The binder, an antibody Fv, covered a mostly helical surface of Bacillus response regulator aspartate phosphatase H, where an acidic stretch runs from a helix into a loop beside a hydrophobic patch. Nothing was measured: all structures and effects on binding were predicted by a model.

Target sequence (possibly one domain of the protein): MEKVLSSHVGLKINEWYYHIQRFNVPDAEAYKEEIKSMLDHMEENQDLLLYFSLMEFRHKLMLDYLNPLENGKERANFKELAMKIKRDQEKLTGLLVLLQFFLRHV

Starting Fv: VH: EVQLVESGGGLVQPGGSLRLSCAASGFDIRYRRIHWVRQAPGKGLEWVASISVLIERIYYADSVKGRFTISADTSKNTAYLQMNSLRAEDTAVYYCARVISGNSGSNGFYLDYWGQGTLVTVSS VL: DIQMTQSPSSLSASVGDRVTITCRASQSISSGVAWYQQKPGKAPKLLIYSDSILQSGVPSRFSGSRSGTDFTLTISSLQPEDFATYYCQQFDYSTRSLTFGQGTKVEIK

A model of the two together, with the target as the first chain:
């Protein structure tokens, strides 16, 4: 089985974000699933899992904005997640920029 | 300061059930793959199951598929192994272990920290 | 399925000896191999990963290498604390499973 390169996964996450920003739910869902498969076919990479987690949070935010169901749904805690990520930061080059931007505009 | 602590082992009759816990500290199980590995008395290591919480990927050894269920509770930072329809050959010390992070492009999955193990004995 | 066959199954050696343990994969593998040390009554401890990279805190007398489907753990000068059972391990990307060798018990004369 061919190894998936971490740079390819990073580019796919960027494309996922592009569709999230445009509220393109079908493509955003497809990219999310493809990226999960790519992460399963590569070595353990904590930075990419962190980047995936940040984007999954944005994906959930997109869905909540489009369909704000309150009953039986636990709200995402953006600030708590961002603070956990910040405490666990060891080296998050591009991801640190996204996290700081996210915290500023939440 | 990384630690994994298994619990829930014990004596059970054939056909019985047990749930094992793997409490993690010093890291977040969302970002590290967890494996269960067992060792029958006087025998070698046998892989049982794995979970990658964040990407929702779960795998089982053929010998336990359909009988064992791996899961996690991220709020408790704990992985679980539900063992049903237990057999004498399931008697073993059960370890949980975490995969090393390969940020430098290492190729494979390696278990850098292991718990102390919990003994499961399946006997009449 | 990929099998990992260790040799020898056991060995006896004196303090200071050079000890070599071999693990052979049943077919070509693209992943690296890990080596674990297990002392009686204890959990396994990672020694080497990715064929040859020493885990932090592991003495430099341990080394690993790869030649084709043969993987080798070497202890350059055996110490009393190296009495243990050693296991190789690989990851099968097609089944997402780990496979361990059957183990090699090292006894000190």

Numbering is sequential along each chain. Binder residues are marked VH or VL, and unmarked residues belong to the target. Each round was compared with the current lead, initially the starting Fv.

## Round 1

VH R33K with VH R57L gave a far poorer predicted binder, which could not be placed reliably on the target. VH R33 in CDR-H1 had formed salt bridges with D40 and E44, while VH R57 in CDR-H2 had paired with D40. Leucine is uncharged and lysine offers fewer hydrogen-bonding geometries than arginine, so either change could have disrupted this network.

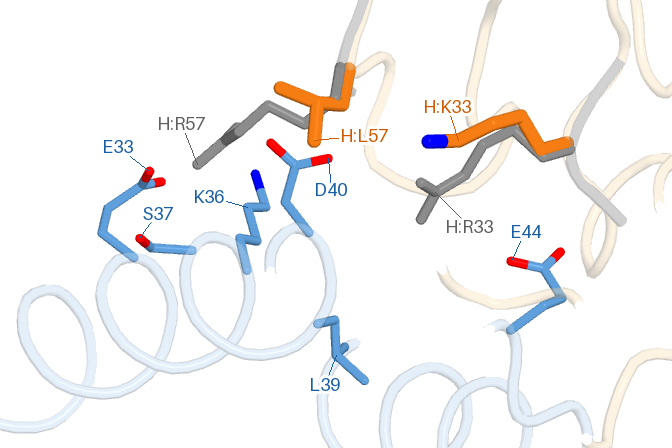
VH R33K and R57L overlaid on the lead's pose near D40 and E44, with old side chains gray, new ones orange and target residues blue. Each close-up shows one of several predicted models, with close polar atoms joined by dashes; the discussion ignores those that don't recur across predictions.

## Round 2

After VH G108F and VL R96H, the design scored far below the current lead, and its position was uncertain. VL R96 in CDR-L3 had salt-bridged D40 and hydrogen-bonded to H41, whereas VH G108 had only grazed E43. Phenylalanine may have crowded or reshaped CDR-H3, but its effect was not separated from that of histidine.

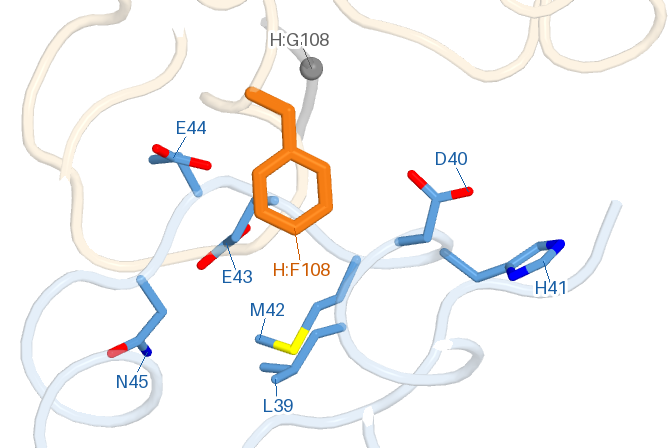
VH G108F overlaid on the lead's pose near E43 and E44.

## Round 3

With VH V99D and VH N103S, both in CDR-H3, predicted affinity decreased sharply and no dependable pose emerged. VH V99 had rested against E44, while VH N103 made only marginal contacts. Aspartate plausibly brought a repelling charge next to E44.

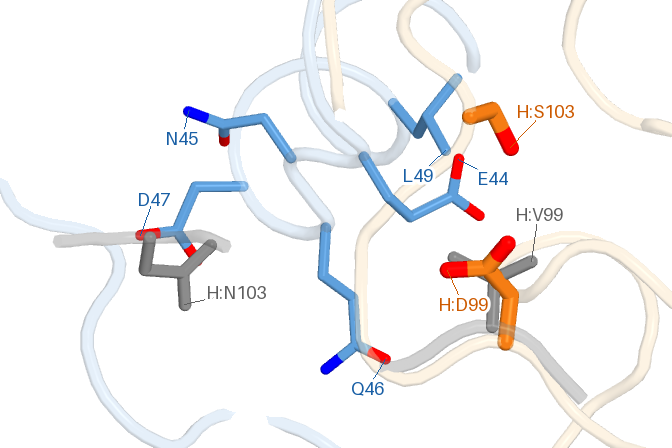
VH V99D and N103S overlaid on the lead's pose near E44, N45 and D47.

## Round 4

VH R30Y and VH S52H produced a better predicted binder, which became the current lead. VH R30 had sat near the similarly positive K84; tyrosine removed that charge and hydrogen-bonded to target E56. VH H52 reached L49, where serine had made no lasting contact, and VH Y31 gained hydrogen bonds to Q46, S53 and D88. Reduced repulsion and fuller packing may each have contributed.

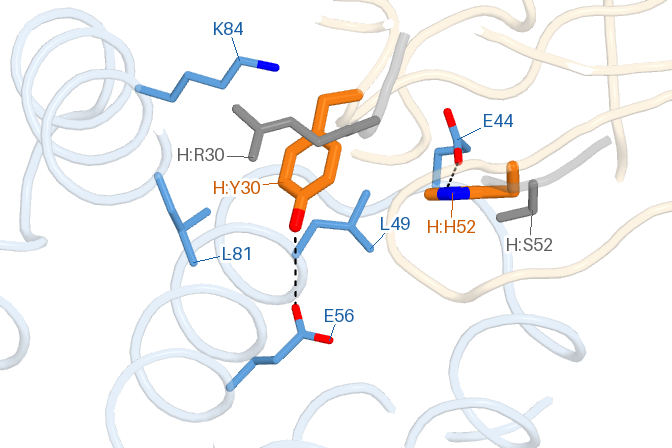
VH R30Y and S52H near L49, target E56 and K84.

## Round 5

VH L54M and VH S106D left predicted affinity about unchanged and were not kept. Methionine retained the CDR-H2 contacts with L49 and F52 but lost S53. Aspartate replaced a backbone hydrogen bond to E43 with a nearby like charge. New hydrogen bonds to E43 from VH N103 and VH S104 may have compensated.

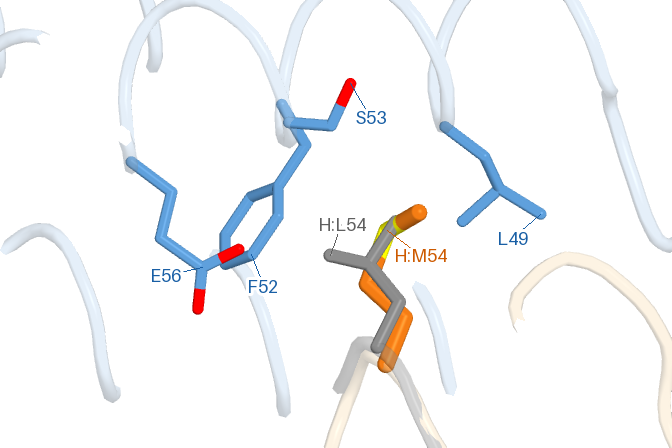
VH L54M near L49, F52 and S53.

## Round 6

A variant carrying VH Y31L and VL S94N scored level with the current lead, which was retained. Leucine preserved the packing against L49 and L50 and the backbone bond to Q46, but lost the hydrogen bonds to S53 and D88, suggesting that these mattered little. VL N94 only brushed M1.

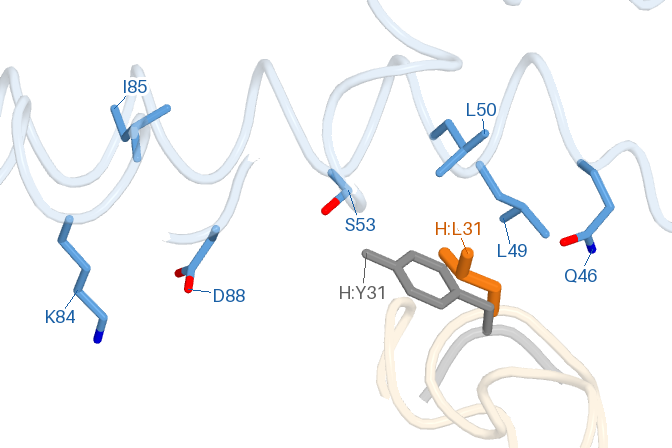
VH Y31L near L49, L50, S53 and D88.

## Round 7

Combining VH G102N with VH S106V made no clear difference to predicted affinity, and neither was adopted. The new residues lost the backbone hydrogen bonds to E44 and E43, respectively. Elsewhere, VH D28 gained a salt bridge with K84, possibly offsetting the losses.

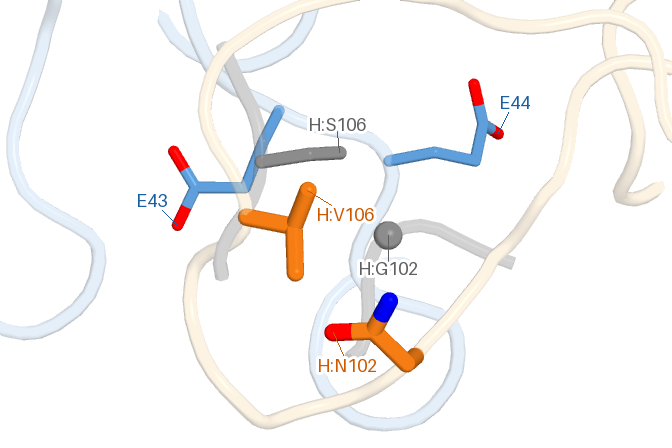
VH G102N and S106V near E43 and E44.

## Round 8

On introducing VH E56K and VH G105V, predicted affinity decreased. The CDR-H2 glutamate had formed a salt bridge with K36, despite lying near the acidic E33 and target E56; lysine instead faced K36 with a like charge. Valine lost the glycine's backbone bond to E43. Either effect could account for the decline.

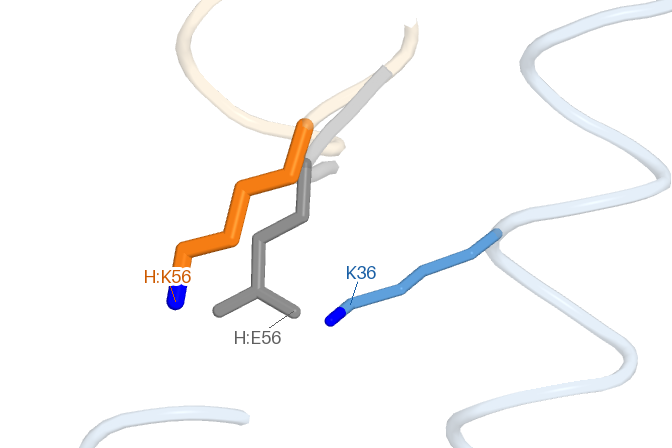
VH E56K beside K36.

## Round 9

VH Y31N together with VH R57K scored below the current lead. The small, polar asparagine gave up the tyrosine's hydrophobic packing against L49 and L50, which leucine had preserved in round 6. Lysine still touched D40 but formed no salt bridge, so retaining the charge did not retain the interaction.

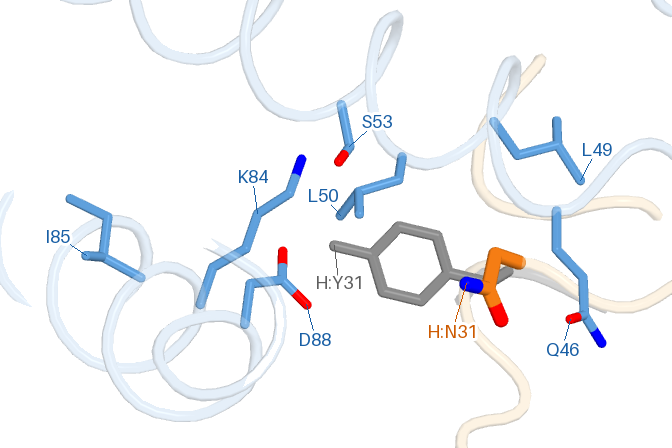
VH Y31N near L49, L50 and D88.

## Round 10

The CDR-H2 pair VH I55L and VH R57F was a much poorer predicted binder, with no trustworthy placement. VH I55 had nestled against K36, L39 and D40, and leucine's different branching may have fitted less well. Phenylalanine could not replace the arginine's salt bridge to D40, a loss shared with round 9.

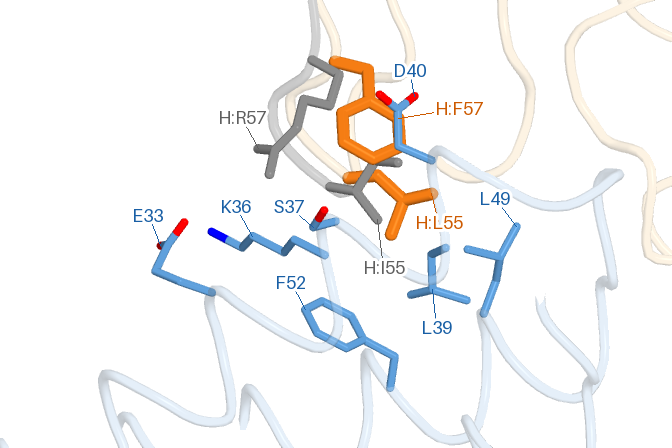
VH I55L and R57F overlaid on the lead's pose near K36, L39 and D40.

## Round 11

With VH Y31W and VH R32I, the design scored about the same, and the current lead stood. Tryptophan lay against L49, L50 and S53 without the tyrosine's hydrogen bonds, again suggesting that hydrophobic bulk was what counted there. VH R32 had been only loosely in contact with E44 and Q46, so isoleucine had little to disturb.

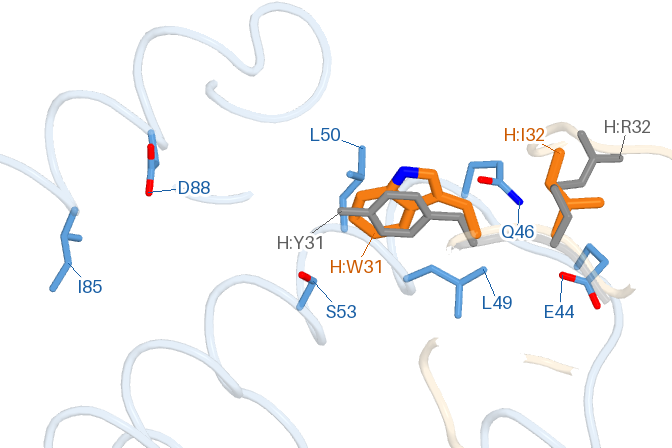
VH Y31W and R32I near Q46, L49 and L50.

## Round 12

VH Y59G and VH G102R decreased predicted affinity. Glycine removed the CDR-H2 tyrosine's packing and hydrogen bond with D40. Arginine formed no salt bridge with E44 and lost the backbone bond to it. That bond had also disappeared in round 7 without a net penalty, making the missing tyrosine the likelier cause.

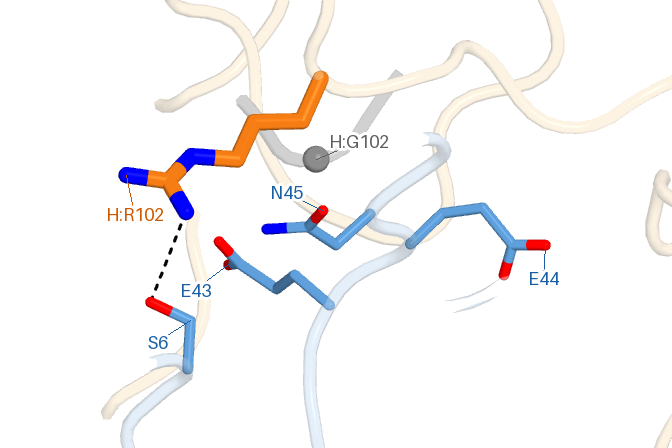
VH G102R near E43, E44 and N45.

## Round 13

VH S101E alone increased predicted affinity and was carried forward. The longer CDR-H3 side chain settled against Q46, which serine had scarcely reached. VH R33 gained hydrogen bonds to the backbone of L39 and D40, while VH Y30 and VH Y31 lost theirs to target E56 and S53. Improved packing and seating seemingly outweighed the added negative charge near an acidic loop.

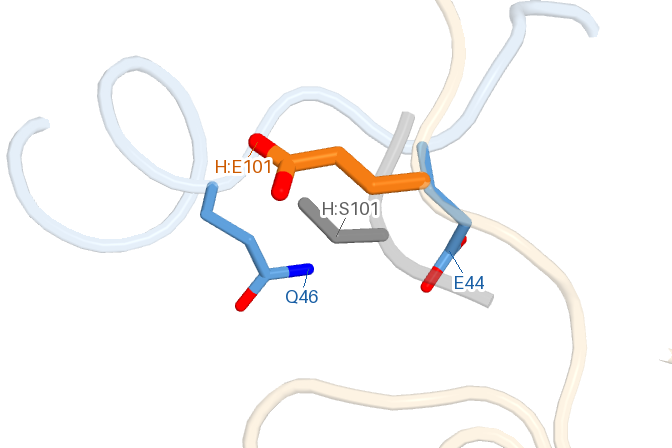
VH S101E near E44 and Q46.

## Round 14

Made on its own, VH N103S scored on a par with the current lead and was set aside. Asparagine had made only a glancing contact with E43, and serine made no steady one. Although the background had since changed, this pointed to VH V99D as the damaging change in round 3.

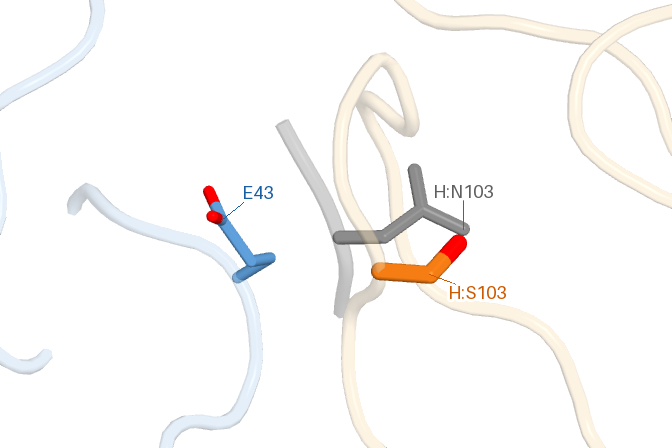
VH N103S near E43.

## Round 15

The single change VH R33N caused a large decrease in predicted affinity. Arginine had salt-bridged D40 and E44 and hydrogen-bonded to the backbone of L39 and D40; asparagine merely skimmed E44. The short, neutral side chain apparently could not span the acidic site. Together with round 1, this suggested a need for arginine specifically.

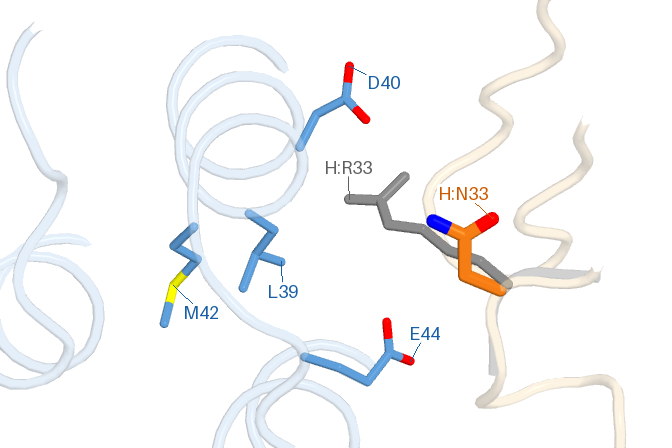
VH R33N near L39, D40 and E44.

## Round 16

VH L54V with VL R96S scored above the current lead and replaced it. Valine kept contact with F52 but not L49 or S53, and serine gave up the arginine's interactions with D40 and H41. VH I55 newly reached F52, and VH S104 gained a backbone bond to E43, but the contacts did not readily explain the improvement. VL R96 thus appeared dispensable here, shifting suspicion for round 2 toward VH G108F, although histidine itself may have fitted poorly.

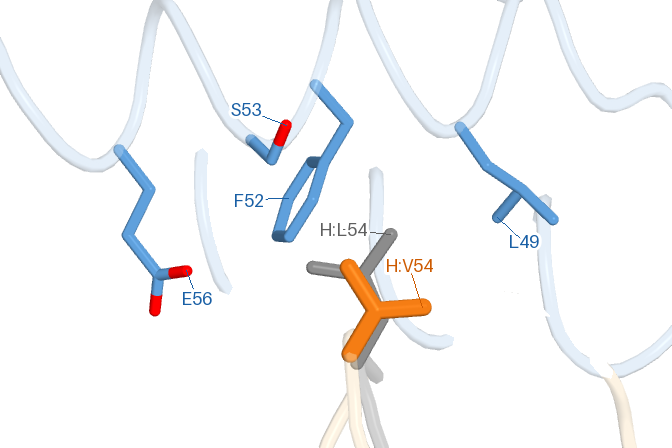
VH L54V near L49, F52 and S53.

## Final design

The best design carried VH R30Y, S52H, L54V and S101E, plus VL R96S. It was a far better predicted binder than the starting Fv, with a moderately confident modelled interface.

Final Fv: VH: EVQLVESGGGLVQPGGSLRLSCAASGFDIYYRRIHWVRQAPGKGLEWVASIHVVIERIYYADSVKGRFTISADTSKNTAYLQMNSLRAEDTAVYYCARVIEGNSGSNGFYLDYWGQGTLVTVSS VL: DIQMTQSPSSLSASVGDRVTITCRASQSISSGVAWYQQKPGKAPKLLIYSDSILQSGVPSRFSGSRSGTDFTLTISSLQPEDFATYYCQQFDYSTSSLTFGQGTKVEIK

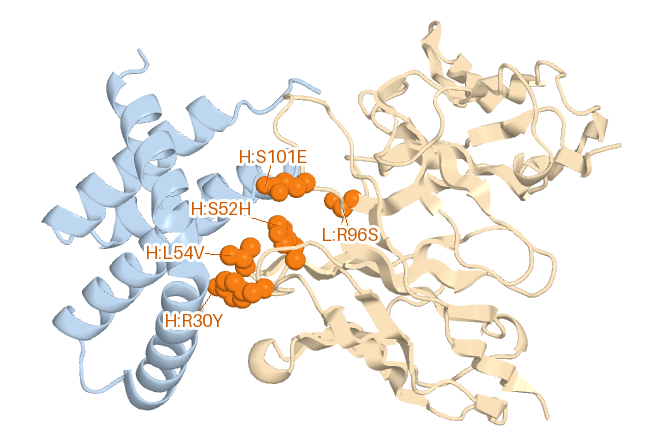
The final complex, with the target pale blue, the binder pale orange and side chains differing from the start as orange spheres.

Overall, the predictions favored a binder anchored on D40 and E44. The clearest requirement was arginine at VH 33. Evidence from paired changes also supported arginine at VH 57 and tyrosine at VH 59 against D40, isoleucine at VH 55 against L39, and glutamate at VH 56 opposite K36.

Over L49, L50 and F52, the predictions favored a sizeable hydrophobic side chain at VH 31, and the best design completed the cover with histidine at VH 52 and valine at VH 54. Tyrosine at VH 30 suited the vicinity of K84, and glutamate at VH 101 improved the modelled fit at Q46. Individual CDR-H3 backbone bonds seemed more expendable, as did the arginine at VL 96.

The predictions argued most firmly against replacing VH R33. More tentatively, they disfavored replacing VH R57 or VH Y59, a small polar residue at VH 31, bulk at VH 108, an acid at VH 99 beside E44, and positive charges facing K36 or K84.